# Residue replacements in a minibinder against a bacterial protein-tyrosine phosphatase

Target sequence: MRVLFVCRANICRSFMAERVFRRRLKEHNRNDIEVSSAALYDMGRASADPRAVDLLNKKGFDGYGHRSRLLTEDMIAEADKVIAMERANQEVIIDKYPVAECKVYLLKSFSENYNGLDEDIKDPSGRSDYHYRLCFAEIYMAIDGLTKRCI

Starting binder, 70 residues: MKSEEEELDVIIEKIDAEFDENGGLSDEVQEELKEFAKKYGSYGIPLLLAILDNEELKKLVEEVIEEENQ

Computed backbone of the complex, before any changes:
Amino acid sequence: MRVLFVCRANICRSFMAERVFRRRLKEHNRNDIEVSSAALYDMGRASADPRAVDLLNKKGFDGYGHRSRLLTEDMIAEADKVIAMERANQEVIIDKYPVAECKVYLLKSFSENYNGLDEDIKDPSGRSDYHYRLCFAEIYMAIDGLTKRCI
Amino acid sequence: MKSEEEELDVIIEKIDAEFDENGGLSDEVQEELKEFAKKYGSYGIPLLLAILDNEELKKLVEEVIEEENQ
Repeated sequence: MRVLFVCRANICRSFMAERVFRRRLKEHNRNDIEVSSAALYDMGRASADPRAVDLLNKKGFDGYGHRSRLLTEDMIAEADKVIAMERANQEVIIDKYPVAECKVYLLKSFSENYNGLDEDIKDPSGRSDYHYRLCFAEIYMAIDGLTKRCI
Repeated sequence: MKSEEEELDVIIEKIDAEFDENGGLSDEVQEELKEFAKKYGSYGIPLLLAILDNEELKKLVEEVIEEENQ
């Protein structure tokens, strides 16, 4: 099974989602599930957002070695689940790759007790430390729900 | 009208400030936290706890909310 996280730039949100989910799967001995991430836009293989790296490391996750990747048709074809951070991301994916419509999900929809009022995990880039912590917290909670469905 | 996110921002700011200054939470802030829990508890409290950086403060917040549920 292959899970692909997608956000605008693949330097913060989808990167964090990938690293949190990979660690959770390792904790459950599910190394058979492959996890990756990609960007809607070409960032020239940018390194991860330093503030996202610091937050991951502080929380005990691996923050090293990430380079952004532009989403490709092959990545879509190989993925069993394509998981977007925002509804707008989901719309761009489906518009560009209509075949993906049946396997594109919003990450936040996996959260337990989620009330459905705000479906987006917003981009924290250029915002305060609070917004990075909020972003991580939403990802963490949604990954907890996603993990339970995959194991 | 305040949204869940705005109320979360307000309660986090108060909790952080009082804990930094006093190492605890006033009765007033504890009551505000309990009211937040009544309104948003099933999603909002897990989110609040996940946002907090300090394990001692996190434990204190959990204790306050546990009192409300007793």

The site on the phosphatase centres on a helical stretch from Asp129 to Met141, bordered by helical Lys58, Lys59 and Lys108 and by loop residues including Asn113, Asp118 and Lys122. All structures and effects described here are predicted by computation, and none is measured. The starting binder, which has no reliable placement on the target, is the first lead.

## Trial 1

L52N/D53S is predicted to be deleterious. These replacements remove a hydrophobic side chain and a negative charge from a binder loop. Neither version docks convincingly, so contacts cannot explain the loss, and the pair is dropped.

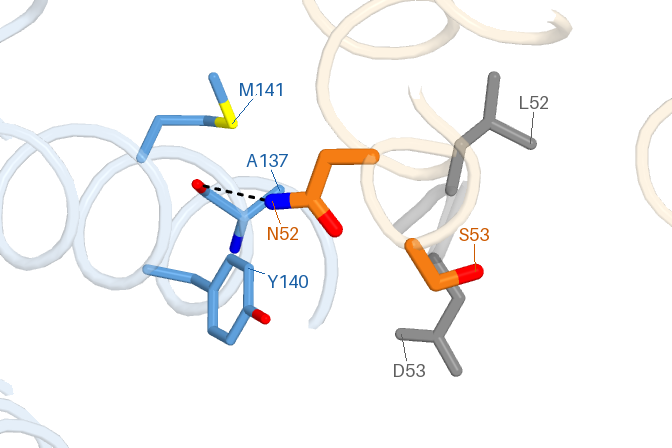
L52N/D53S near target Ala137, Tyr140 and Met141, with the old binder laid onto the new pose, old side chains gray, new ones orange and target residues blue. Throughout, dashed lines are the polar contacts of just the one model drawn; the text goes by what most predictions agree on, which may be fewer bonds.

## Trial 2

With L8A, computed binding goes down. Alanine removes most of a hydrophobic side chain from the binder's first helix, but the placement remains too uncertain to identify a lost contact. Leu8 stays.

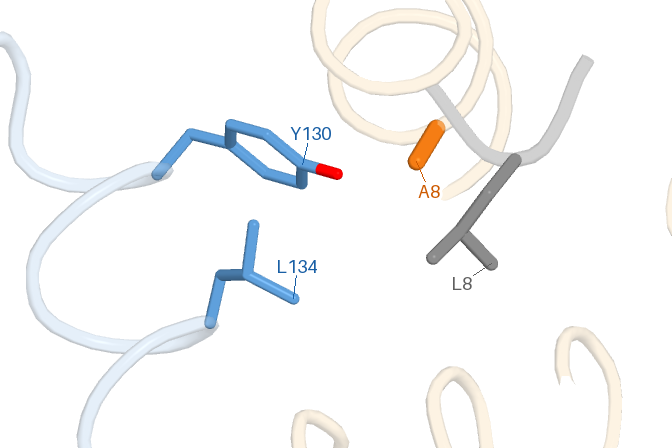
L8A with target Tyr130 and Leu134.

## Trial 3

S42A is predicted to be neutral. Removing this loop hydroxyl leaves the binder without a settled position, and the current lead is unchanged.

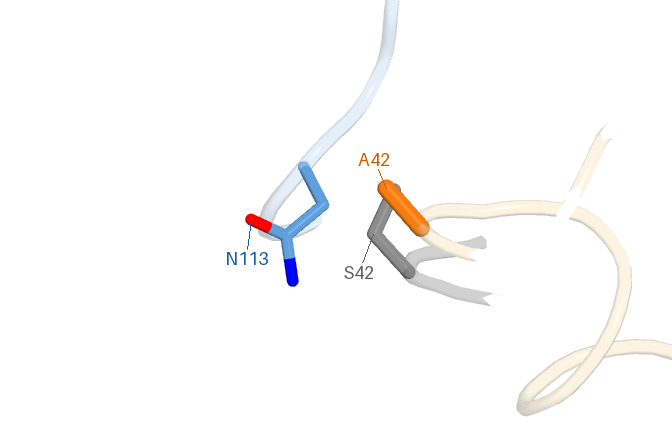
S42A beside target Asn113.

## Trial 4

L8A/N69K is expected to be a weaker binder, again without a dependable pose. L8A already scores as a loss alone, so the new lysine in helix 4 need not be responsible. Neither is kept.

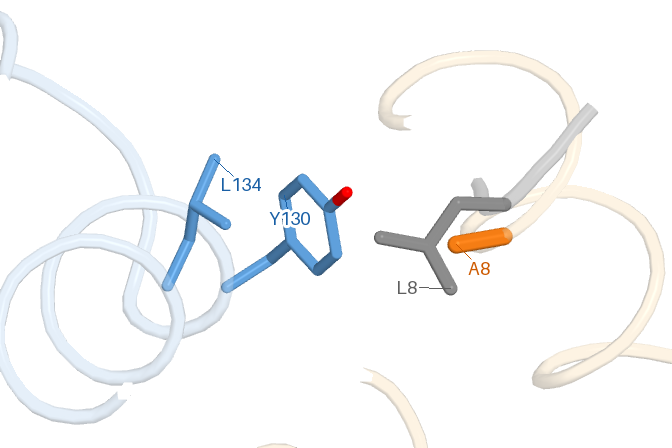
The L8A replacement of this pair, near target Tyr130 and Leu134.

## Trial 5

Predicted affinity falls with A50P. Proline lacks a backbone amide hydrogen and may distort the binder's helix 3, though there are no trustworthy contacts to support that inference. The current lead keeps alanine.

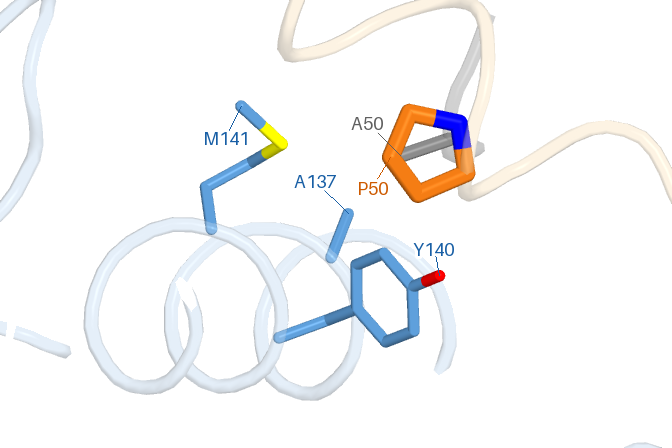
A50P with target Ala137, Tyr140 and Met141.

## Trial 6

D9E/D53E is predicted to be beneficial, and a credible pose now emerges. Binder Glu9, in helix 1, rests against target Tyr130. Loop residue Glu53 forms salt bridges with target Lys58 and Arg133 and lies along the arginine, although the like-charged target Asp129 is close.

Each glutamate keeps aspartate's charge and adds a methylene, so extra reach is a plausible explanation. Their separate contributions are unknown, and both enter the current lead.

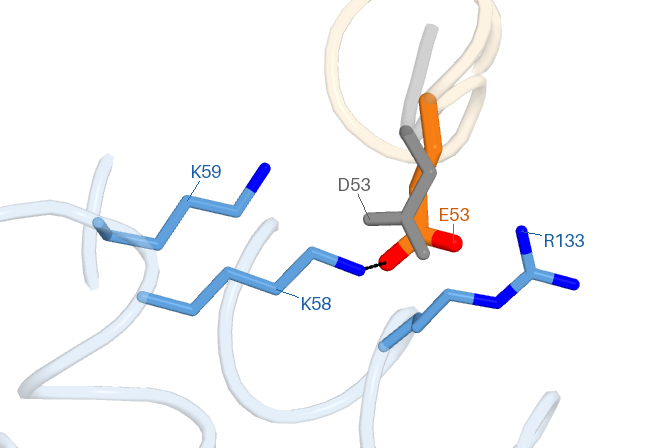
The D53E replacement of this pair, with target Lys58, Lys59 and Arg133.

## Trial 7

The modelled interaction gets much weaker with E9W/Y43K, and the defined pose is lost. In the current lead, Glu9 contacts target Tyr130, and the binder's loop residue Tyr43 leans on target Lys108 and Met141. Lysine at 43 would trade an aromatic surface for a positive charge beside Lys108, while tryptophan adds bulk at 9. Either could contribute, and both are discarded.

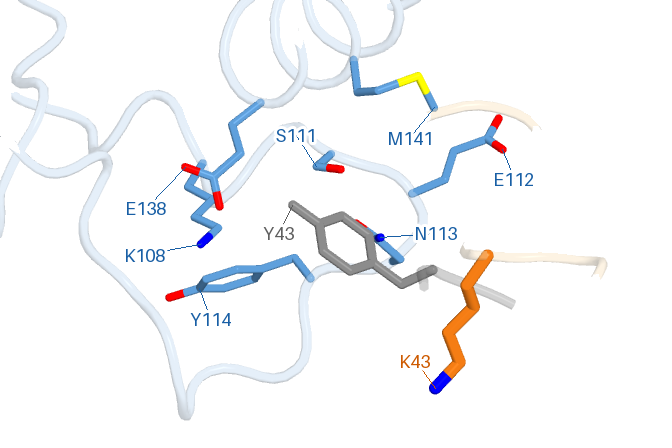
The Y43K replacement of this pair, among target residues including Lys108, Asn113 and Met141.

## Trial 8

Computed binding goes up with I12V, which is carried forward. Ile12 in helix 1 only grazes target Tyr130, whereas the smaller valine sits against it. Binder Glu9 gains a backbone hydrogen bond with Tyr130 and binder Tyr43 reaches target Asn113 and Tyr114, while binder Glu5 leaves target Leu134. One less methylene may let the helix settle more snugly.

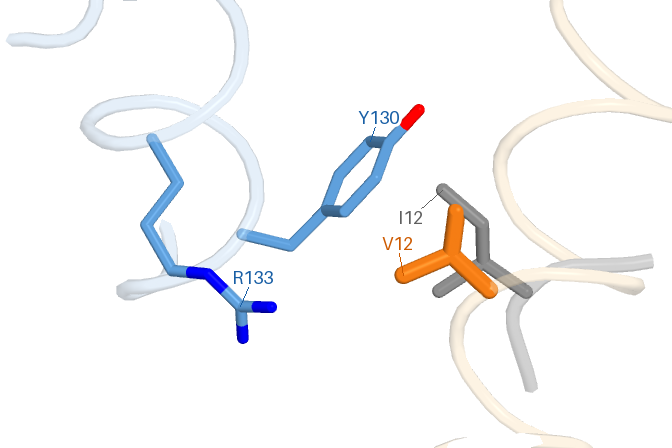
I12V with target Tyr130 and Arg133.

## Trial 9

E5K leaves predicted affinity about the same. Glu5 in helix 1 pairs with target Lys122 but lies near the like-charged Asp118. Lysine instead forms salt bridges with target Asp118 and Glu138, while approaching target Lys108. On this mixed surface, either charge seems to meet both attraction and repulsion. Glu5 is retained.

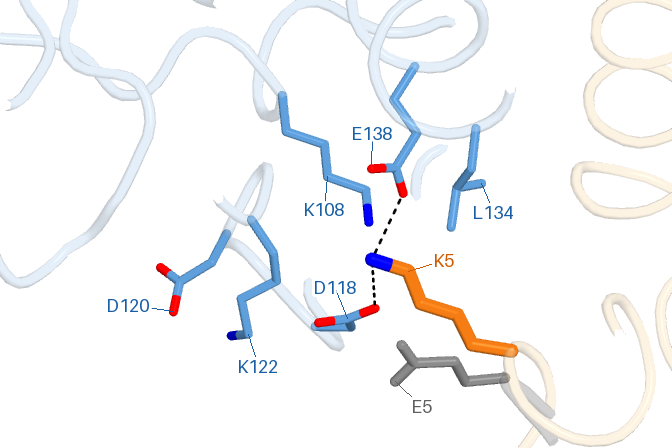
E5K with target residues including Lys108, Asp118, Lys122 and Glu138.

## Trial 10

D16E is expected to give a stronger binder and joins the current lead. Both acids form a salt bridge from helix 1 to target Arg133, so no new contact explains the gain. The longer side chain may reach the arginine with less strain, and glutamate also generally suits a helix better.

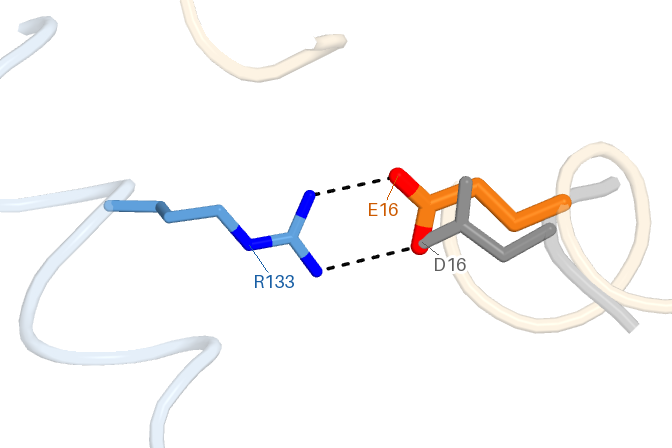
D16E beside target Arg133.

## Trial 11

Predicted affinity falls sharply with L8A/E9N, and the binder no longer docks reliably. In the current lead, Leu8 lightly brushes target Tyr130 and Leu134, while Glu9 has packing and a backbone hydrogen bond with Tyr130. The earlier loss with L8A alone makes it a suspect, perhaps because leucine supports the binder's fold, but E9N is not tested separately. The pair is dropped.

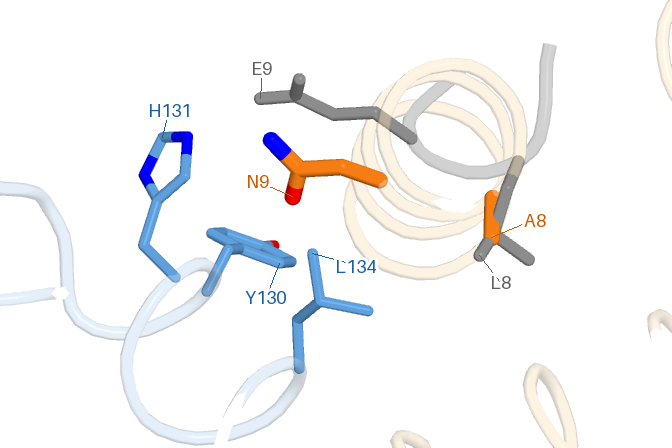
L8A/E9N with target Tyr130, His131 and Leu134.

## Trial 12

The modelled interaction gets stronger with A50N. Ala50 in helix 3 touches target Ala137 and Met141; asparagine keeps Ala137 and exchanges Met141 for Tyr140. A modestly larger side chain may fit this spot better without the backbone constraint of proline. Asn50 enters the current lead.

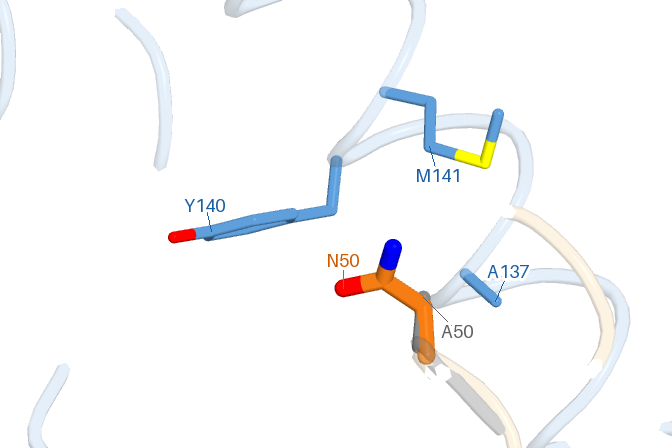
A50N with target Ala137, Tyr140 and Met141.

## Trial 13

I51T is predicted to be deleterious. Ile51 in helix 3 nestles against target Tyr130, Arg133 and Leu134 and has a backbone hydrogen bond with Arg133. Threonine keeps that bond and the Leu134 contact but loses the other packing. Binder Glu5 regains target Leu134, which apparently does not make up for the smaller, more polar side chain. Isoleucine stays.

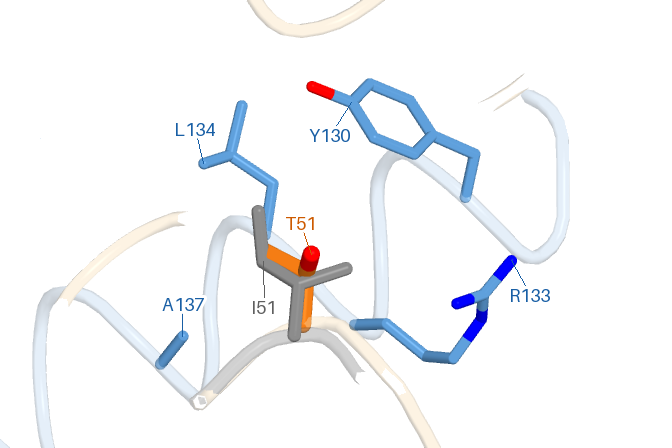
I51T with target Tyr130, Arg133, Leu134 and Ala137.

## Trial 14

With E4F, computed binding goes up, and the replacement is kept. Glu4, near the start of helix 1, only skims target Leu117, and phenylalanine makes no persistent contact with the target. The contacts do not explain this gain.

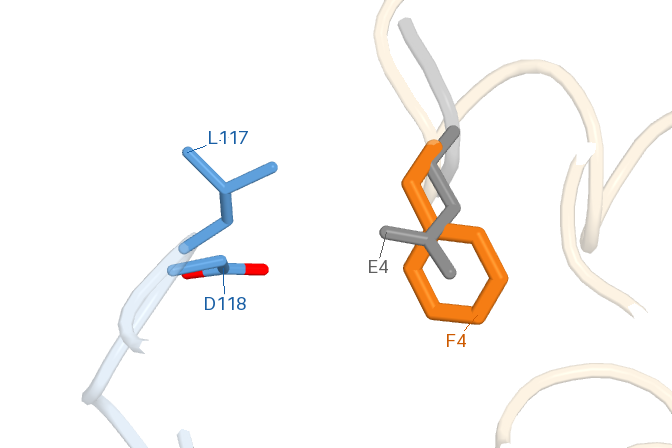
E4F near target Leu117 and Asp118.

## Trial 15

I51F is expected to be a much weaker binder. Phenylalanine retains isoleucine's contacts with target Tyr130, Arg133 and Leu134, including the backbone hydrogen bond. Nearby, however, binder Pro46 loses target Met141 and binder Asn50 loses target Ala137. Binder Glu53 gains a salt bridge to target Lys59 and moves away from Asp129, to no net benefit.

The ring may wedge helix 3 away from the target. Together with the threonine result, this suggests that position 51 needs both hydrophobicity and the right size. Ile51 remains.

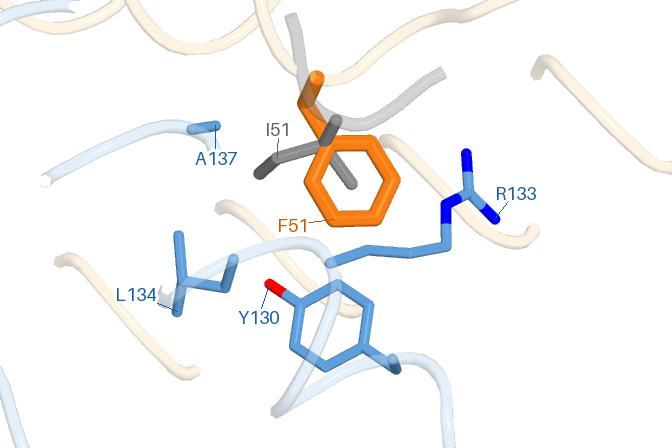
I51F with target Tyr130, Arg133, Leu134 and Ala137.

## Trial 16

E35R is predicted to be neutral. Neither residue at this helix 2 position holds a contact with the target, which probably explains why charge reversal matters so little. Binder Tyr43 picks up target Asn115, but the current lead stands.

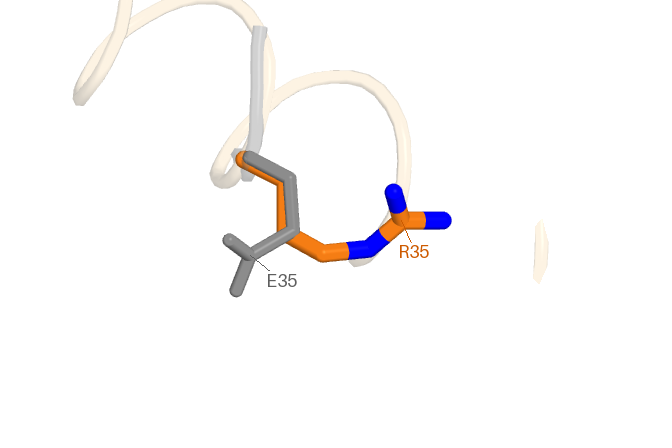
E35R, with no target residue close enough to be drawn.

## Trial 17

Computed binding holds roughly steady with P46N. Proline and asparagine both touch target Met141 from helix 3. Binder Ser42 swaps its packing and backbone hydrogen bond with target Asn113 for a different hydrogen bond to it, while binder Tyr43 and Asn50 gain target Ser111 and Met141, respectively. These shifts seem to balance, and Pro46 is retained.

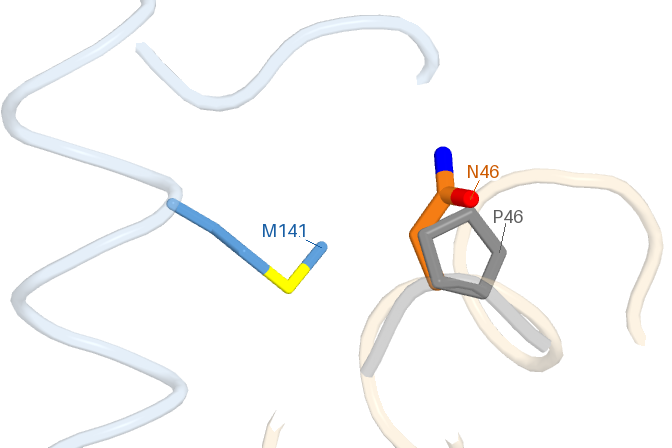
P46N beside target Met141.

## Trial 18

E9S makes little difference to the modelled interaction. Serine preserves both the packing and the backbone hydrogen bond with target Tyr130, so neither glutamate's charge nor its length appears necessary here. This hints that D53E mattered more in the D9E/D53E pair, although the binder has changed since. Glu9 stays.

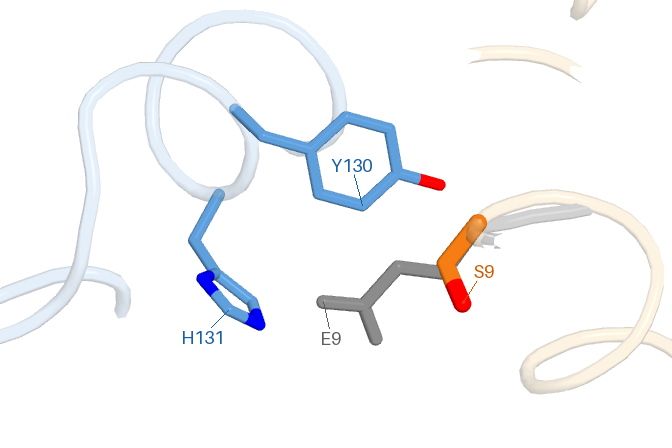
E9S with target Tyr130 and His131.

## Trial 19

E9Y is predicted to be neutral. Tyrosine makes the same contacts with target Tyr130 as glutamate and is not adopted. Tolerance of an aromatic ring here points toward Y43K in the E9W/Y43K loss, though tryptophan is larger and is never tested alone.

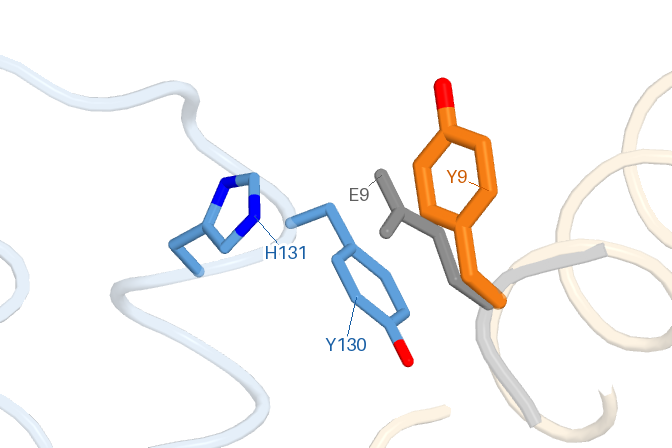
E9Y with target Tyr130 and His131.

## Final design and what the target favors

The best design is the lead from trial 14, carrying E4F/D9E/I12V/D16E/A50N/D53E. Its predicted binding is far stronger than that of the start, and its interface is modelled with confidence.

Final sequence: MKSFEEELEVIVEKIEAEFDENGGLSDEVQEELKEFAKKYGSYGIPLLLNILENEELKKLVEEVIEEENQ

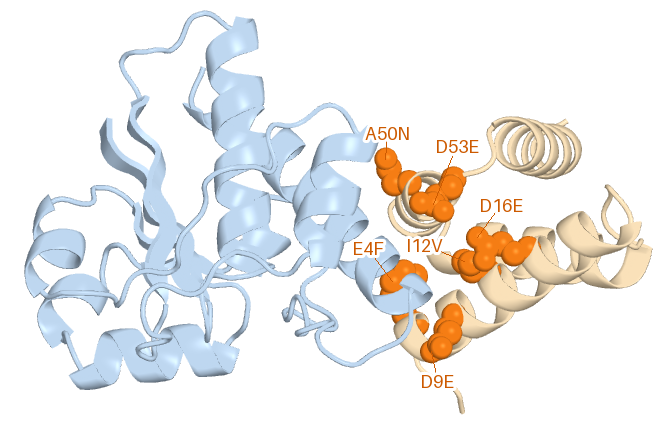
The final complex, with the target pale blue, the binder pale orange and side chains that differ from the start as orange spheres.

The predictions favor close packing along the target helix from Tyr130 to Met141. Binder position 51 does best with isoleucine, a medium-sized hydrophobic residue against target Tyr130, Arg133 and Leu134. Binder Leu47, never varied, covers target Leu134, Ala137, Glu138 and Met141. Valine is preferred to isoleucine at 12, against target Tyr130, and asparagine to alanine at 50, against target Ala137.

Long acidic side chains suit the target's basic residues: binder Glu16 pairs with Arg133, and binder Glu53, introduced only alongside Glu9, pairs with Lys58 and lies against Arg133. Binder Tyr43 spans target Lys108, Asn113 and Met141 and is probably worth keeping, as is Leu8. Phenylalanine is favored at 4 for reasons the contacts do not reveal.

Binder positions 5, 9, 35 and 46 tolerate the single replacements tried in the docked design. The predictions argue against a small polar or bulky aromatic residue at 51, proline at 50, alanine at 8, and the combinations L52N/D53S and E9W/Y43K.